User: What surface of the target, a DUF3168 domain-containing protein from the Terrabacteria group, does this 93-residue minibinder cover?

Target: MYLEKLRNTLLSVVPKVFYATNEYDNEDNAEPPFIVFQEISKRASVFAEDKPVFYMSTIQITLVTKKKDPALETKLKTTLLKNGYTPQNLSEFRNEDGSINKIYEVRLEEI

Starting binder: SRSRGLLQSVLRYLEGVLRGDITQEQLRQLIGGVRAVIRFHPPLINLQRAIRDIDGELYREGRVSPEALRRLAAEIAPDVERLKERVEELRNQ

Co-folded model of the target and the binder:
């Protein structure tokens, strides 16, 4: 549920958005562009009585395109910013078929 | 498949690290490749941390020292074995 707003935000950029749960068939059958997102870490950020109360989650967002697509990358970053997220550029990796993985990170507070 | 090709490409770079046979440019490609692969295999925690450290060293120093590469190789060996198992699972699908 805490990722529903993020998922809806990503769906406004491209029609195919997957949460990464080892759903290889979905990605392998999907024609780019598509977005995959995944929580890659969670840490406690606030404690009460030595027990965690709030967590900070790091979410990785990967935009997959058939070839380098700066306009779509800009649309993604601008859309995330407009919706209250602060995307950090992490990396880019070109697959052997020429498609591009453009990788971003956002941090979310979770209760 | 695209997923299997991606995993195999990253595995080739990782094996280069283990052999001590990786260039600085290949190391930059590996960092991106590992981040791309993470979406398929959540328990690569040691590999992700190690790559973050190496990325930081590249940013600060412009290169990764031979000592840092040896530490990377030692840290990633278990995750490389898990990744090999994952590649084999995709081959059998």
């Amino acid at each position: 549920m805490y990722l529903e707003k993020l998922r809806n935000t990503l769906l406004s950029v491209v029609p195919k958005v997957f949460y990464a749960t080892n759903e290889y068939d979905n990605e392998d059958n999907a024609e780019p562009p598509f977005i995959v997102f995944q929580e890659i870490s969670k840490r406690a950020s606030v404690f009460a009585e030595d027990k965690p109360v709030f967590y900070m989650s790091t979410i990785q967002i990967t935009l997959v395109t058939k070839k380098k697509d700066p306009a779509l990358e800009t649309k993604l970053k601008t859309t995330l910013l407009k919706n209250g997220y602060t995307p950090q550029n992490l990396s880019e990796f070109r697959n052997e078929d020429g498609s591009i993985n453009k990788i971003y990170e956002v941090r979310l507070e979770e209760i | 498949s695209r997923s299997r090709g991606l995993l195999q490409s990253v595995l080739r770079y990782l094996e280069g690290v283990l052999r001590g046979d990786i260039t600085q440019e290949q190391l930059r490609q590996l960092i991106g490749g590992v981040r791309a692969v993470i979406r398929f295999h959540p328990p690569l925690i040691n590999l992700q941390r190690a790559i973050r450290d190496i990325d930081g060293e590249l940013y600060r120093e412009g290169r990764v020292s031979p000592e840092a590469l040896r530490r990377l190789a030692a840290e990633i060996a278990p995750d490389v074995e898990r990744l090999k198992e994952r590649v084999e699972e995709l081959r059998n699908q």

Expert: Mainly through its first two helices, it covers strands bearing the target's Phe34, Val36, Gln38 and Phe93, flanked by Tyr24 and the acidic Glu27, Asp28 and Glu96. All structures and binding outcomes here are computed predictions, not measurements.

User: Each trial alters the best design so far. Would changing the binder's glycine 32 to serine be worthwhile?

Expert: No, predicted binding declines sharply. In helix 2, glycine only grazes the target's Phe93. Serine presses against it, while binder Tyr13 loses that ring and binder Arg35 loses its hydrogen bond to target Ser91. The hydroxyl may fit poorly here.

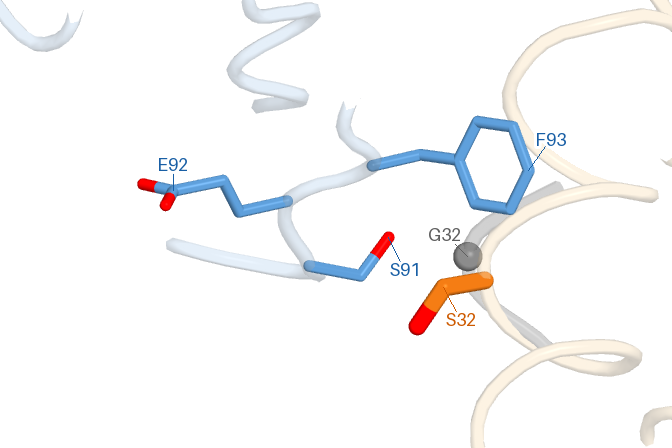
Glycine 32 to serine near the target's Ser91, Glu92 and Phe93, with the old side chain gray, the new orange and target residues blue. The close-ups each come from a single predicted structure, whose polar contacts are dashed; a bond that most other predictions lack is treated as absent in the text.

User: How do tyrosine 13 to phenylalanine and isoleucine 38 to serine look?

Expert: Unremarkable, with predicted binding about unchanged. Either ring at 13 rests on the target's Phe93, and position 38 bonds to target Gln38 through its backbone, which probably explains the tolerance. Neither change is kept.

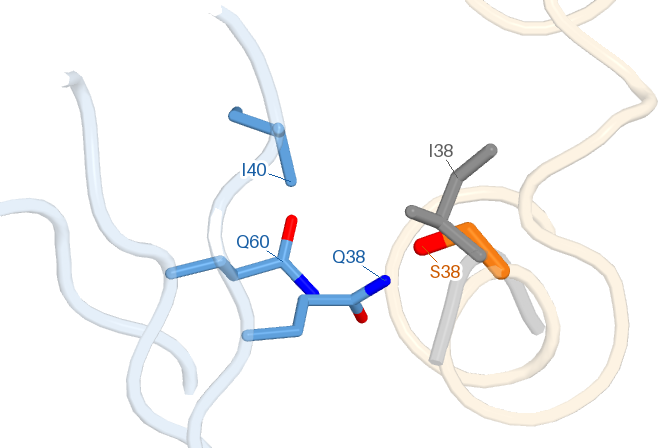
Isoleucine 38 to serine beside the target's Gln38, Ile40 and Gln60.

User: Would arginine 12 to glutamate with arginine 39 to alanine disrupt binding?

Expert: No, they enhance predicted binding, and both carry forward. Position 12 gives up a salt bridge to the target's Glu96. Position 39 loses one to target Glu27 and a hydrogen bond to Asn101, but alanine nestles against Val36 and Thr62. A small side chain may seat helix 2 better, though neither change is tested alone.

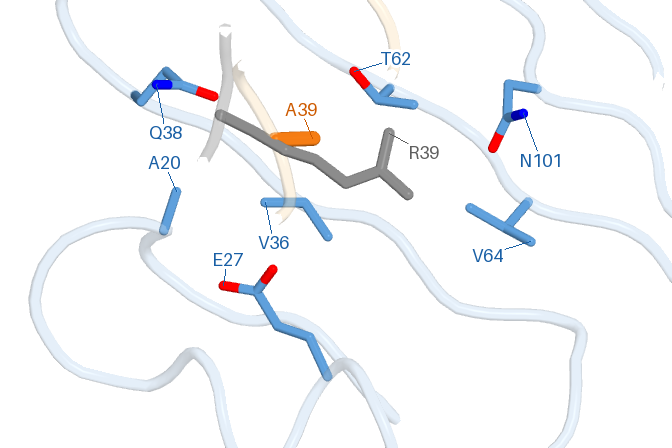
Arginine 39 to alanine among the target's Glu27, Val36, Gln38, Thr62 and Asn101.

User: Would phenylalanine 40 to leucine be worth keeping?

Expert: No, modelled binding falls steeply. The ring lies against the target's Glu27 and Phe34, whereas leucine makes only a backbone hydrogen bond to Tyr24. Binder Ile38 and His41 lose their backbone bonds too, suggesting the ring anchors this end of helix 2.

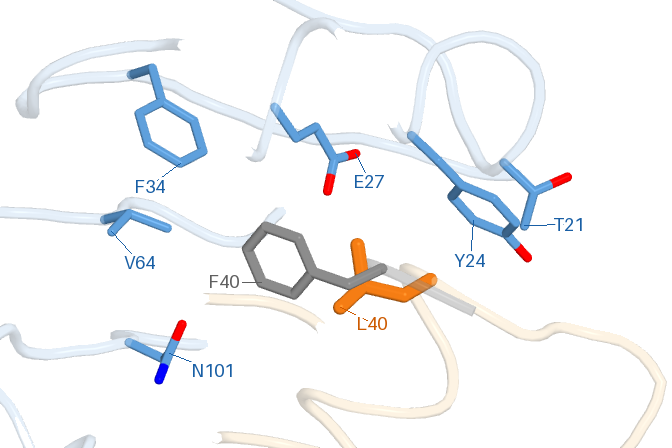
Phenylalanine 40 to leucine near the target's Tyr24, Glu27 and Phe34.

User: How does serine 1 to lysine look?

Expert: Poor; predicted binding deteriorates. The terminal serine hydrogen-bonds to the target's Asp28, which lysine hardly reaches despite its opposite charge. A short hydrogen-bond donor seems better placed.

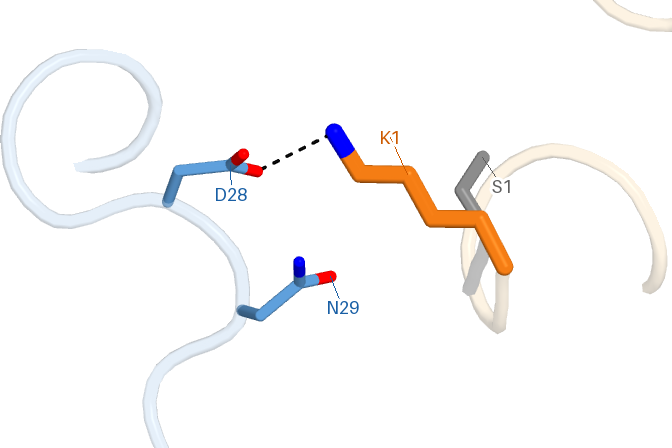
Serine 1 to lysine beside the target's Asp28 and Asn29.

User: Would leucine 6 to tryptophan disrupt binding?

Expert: Yes, severely, according to the model. In helix 1, leucine sits against the target's Phe93. Tryptophan instead reaches Val64 and hydrogen-bonds to Asn95, while binder Tyr13 and Ala39 lose packing. Its bulk may shift both helices.

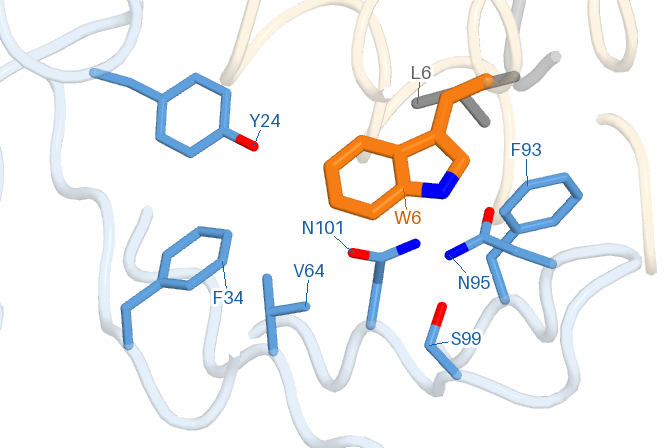
Leucine 6 to tryptophan near the target's Val64, Phe93 and Asn95.

User: Are alanine 36 to glycine and alanine 39 to glycine worth adopting?

Expert: No, expected binding drops greatly. Ala36 touches the target's Asn101, and Ala39 its Val36 and Thr62. The variant's placement is too uncertain to read contacts from, but glycines remove those methyl groups and tend to loosen helices.

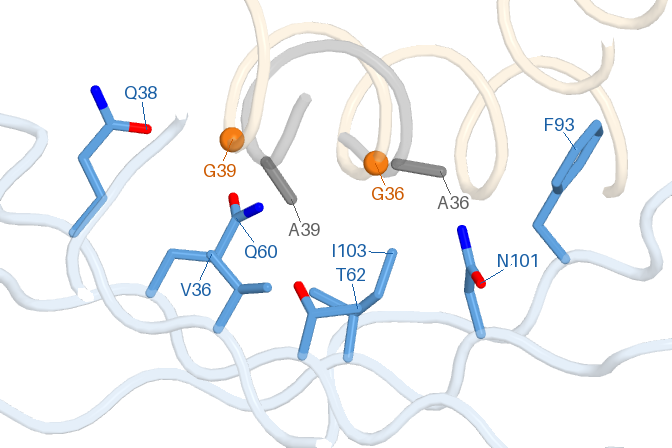
Alanines 36 and 39 to glycine near the target's Val36, Thr62 and Asn101.

User: How do leucine 6 to phenylalanine and arginine 35 to leucine look?

Expert: Very poor; computed binding deteriorates greatly, again without a reliable bound arrangement. Arg35 lies along the target's Leu90 and Ile103 and hydrogen-bonds to Ser91, a bond leucine's side chain cannot make. A ring at 6 might also crowd target Phe93.

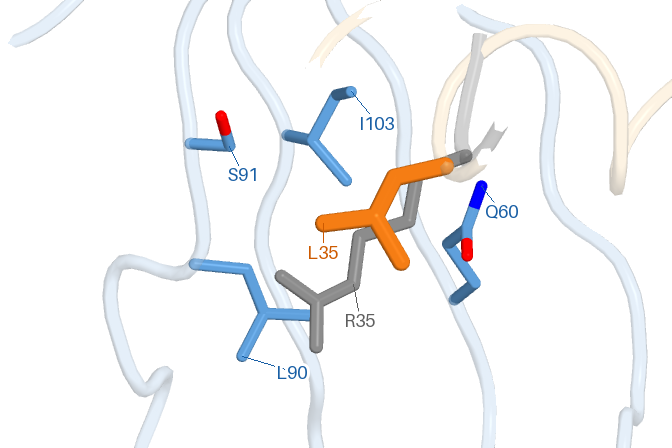
Arginine 35 to leucine near the target's Gln60, Leu90, Ser91 and Ile103.

User: Would arginine 2 to histidine with histidine 41 to serine disrupt binding?

Expert: Yes, predicted binding weakens. Arg2 hydrogen-bonds to the target's backbone at Glu27, Asp28 and Ala30, whereas the shorter histidine bonds to Asn95. In the loop after helix 2, position 41 loses its backbone bond to target Tyr24. Either loss could matter.

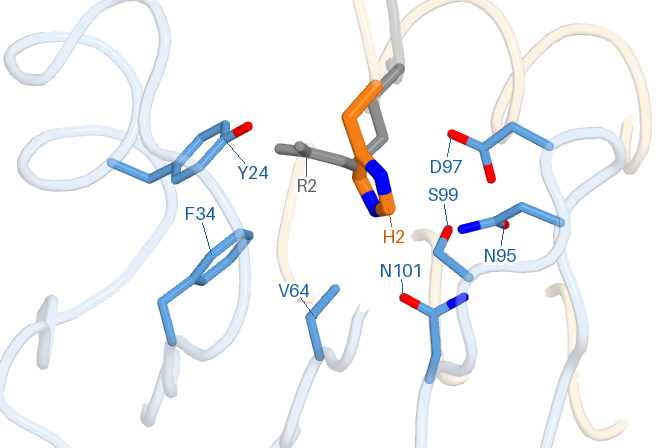
Arginine 2 to histidine near the target's Phe34, Asn95 and Asp97.

User: Would glycine 32 to alanine with isoleucine 38 to glycine be worth keeping?

Expert: Not especially; modelled binding barely changes, so neither stays. Alanine meets the target's Phe93, and glycine retains the backbone bond to target Gln38. Position 32 apparently accepts a methyl group, so serine's trouble may lie in its hydroxyl.

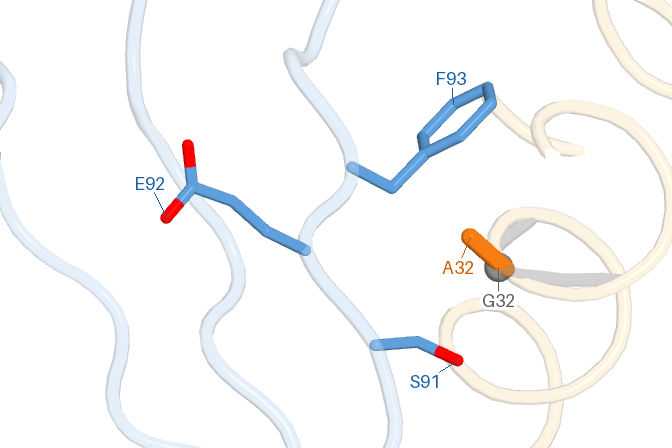
Glycine 32 to alanine beside the target's Ser91, Glu92 and Phe93.

User: How does serine 3 to isoleucine look?

Expert: Promising: predicted binding improves, and the change carries forward. Isoleucine preserves the backbone bond to the target's Asp28 and adds packing against Tyr24 and Asp28, while binder Val10 gains contact with target Phe93. The extra nonpolar surface plausibly steadies helix 1.

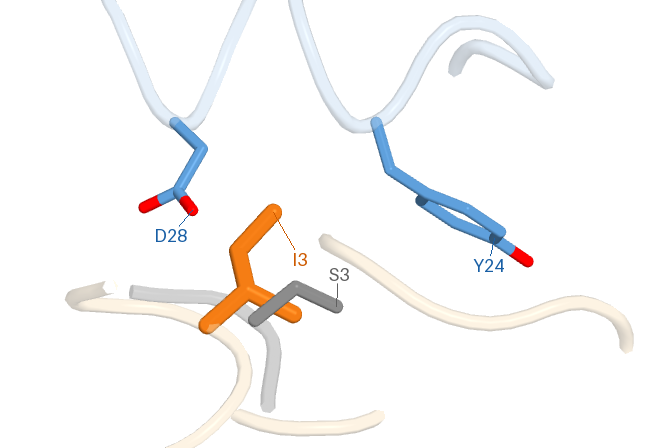
Serine 3 to isoleucine beside the target's Tyr24 and Asp28.

User: Would serine 9 to aspartate with glycine 33 to alanine disrupt binding?

Expert: Yes, computed binding suffers. Ser9 hydrogen-bonds to the target's Glu96; aspartate loses that bond and may repel the acid. Ala33 gains contact with target Phe93 while binder Val10 loses it, so crowding could also contribute.

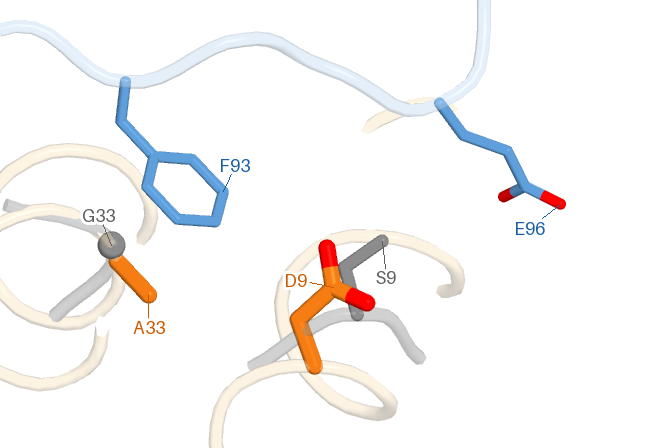
Serine 9 to aspartate and glycine 33 to alanine near the target's Phe93 and Glu96.

User: Are serine 9 to phenylalanine and histidine 41 to tyrosine worth adopting?

Expert: No, predicted binding declines sharply. Phe9 still touches the target's Phe93 but cannot hydrogen-bond to Glu96, and binder Tyr13 loses its contact. Either residue at 41 only brushes the target. Both variants at 9 sacrifice the same bond, though neither isolates its value.

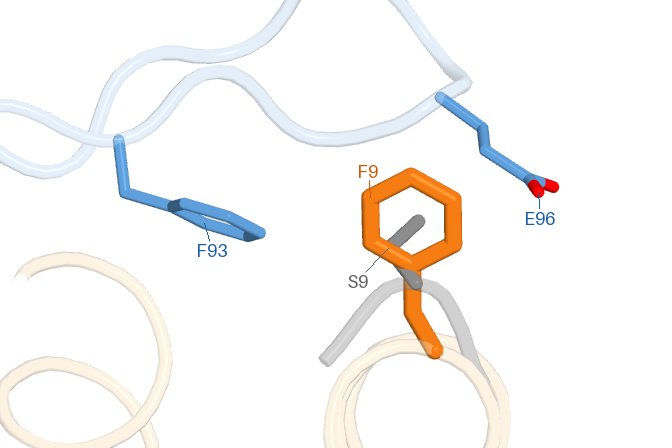
Serine 9 to phenylalanine beside the target's Phe93 and Glu96.

User: How do serine 1 to threonine and leucine 6 to methionine look?

Expert: Poor; modelled binding deteriorates. Thr1 and binder Ile3 both lose hold of the target's Asp28, and methionine merely skims Phe93. Threonine also has a hydroxyl, so precise shape may matter at either position.

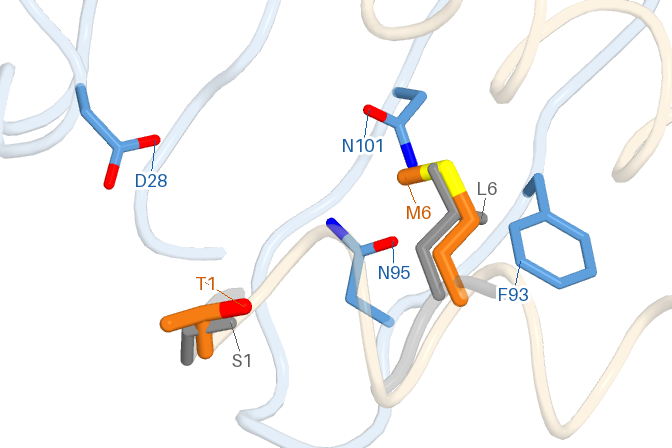
Serine 1 to threonine and leucine 6 to methionine near the target's Asp28 and Phe93.

User: Would isoleucine 3 to leucine with phenylalanine 40 to tryptophan disrupt binding?

Expert: Yes, the predicted loss is large. Leucine gives up packing on the target's Tyr24 and Asp28. Tryptophan trades target Val36 for Asp28, and binder Ile38 loses its backbone bond. Similar chemistry seems insufficient, though the blame cannot be divided.

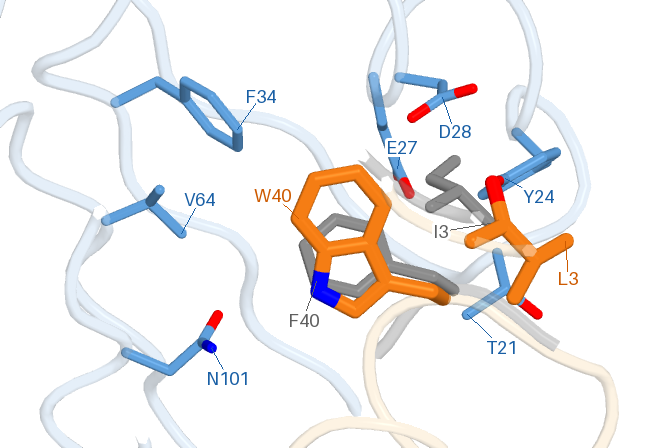
Isoleucine 3 to leucine and phenylalanine 40 to tryptophan near the target's Tyr24, Glu27, Asp28 and Phe34.

User: Would arginine 2 to tyrosine with arginine 35 to phenylalanine be worth keeping?

Expert: No, expected binding falls steeply. Tyrosine finds the target's Tyr24, Phe34, Val64 and Asn101, but forfeits arginine's backbone bonds and salt bridge to Asp97. Phe35 still touches target Leu90 but loses Ile103 and the hydrogen bond to Ser91. Rings seem poor substitutes for arginine's long polar reach.

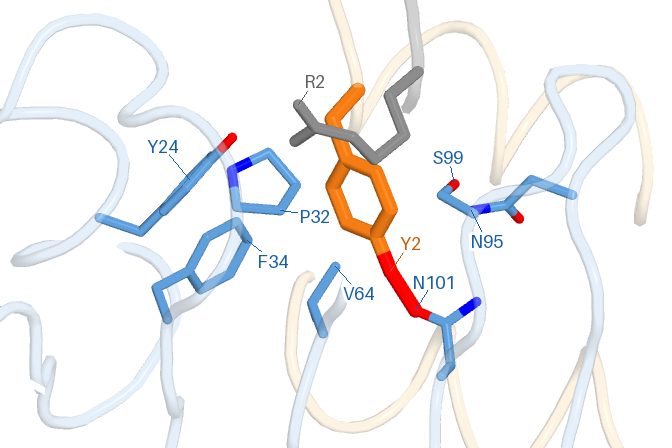
Arginine 2 to tyrosine among the target's Tyr24, Phe34, Val64 and Asn101.

User: Which design is best overall?

Expert: The one combining serine 3 to isoleucine, arginine 12 to glutamate and arginine 39 to alanine. It is predicted to bind far better than the start, with a confidently modelled interface.

Its sequence: SRIRGLLQSVLEYLEGVLRGDITQEQLRQLIGGVRAVIAFHPPLINLQRAIRDIDGELYREGRVSPEALRRLAAEIAPDVERLKERVEELRNQ

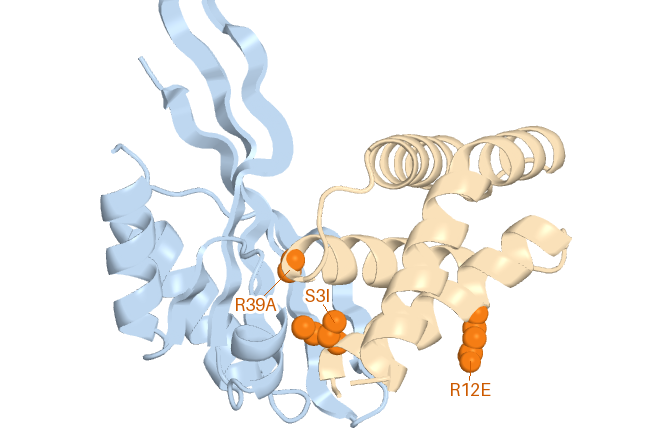
The final complex, target pale blue and binder pale orange, with changed side chains as orange spheres.

User: What does this target want from a binder?

Expert: In and just before helix 1, the predictions favor Ser1, Arg2 and Ile3 engaging the target's stretch from Tyr24 to Ala30, with Leu6, Val10 and an aromatic residue at 13 around its Phe93, and Ser9 donating a hydrogen bond to its Glu96.

In helix 2, they favor glycine or alanine at 32, Arg35 reaching the target's Ser91, small alanines at 36 and 39, and Phe40 against its Glu27, Phe34 and Val36. Position 38 works through its backbone and tolerates smaller residues.

They disfavor lysine at 1, tryptophan at 6, serine at 32, leucine at 40 and paired glycines at 36 and 39. Replacing Arg2, Ser9 or Arg35 also looks risky, though that evidence comes only from combined changes.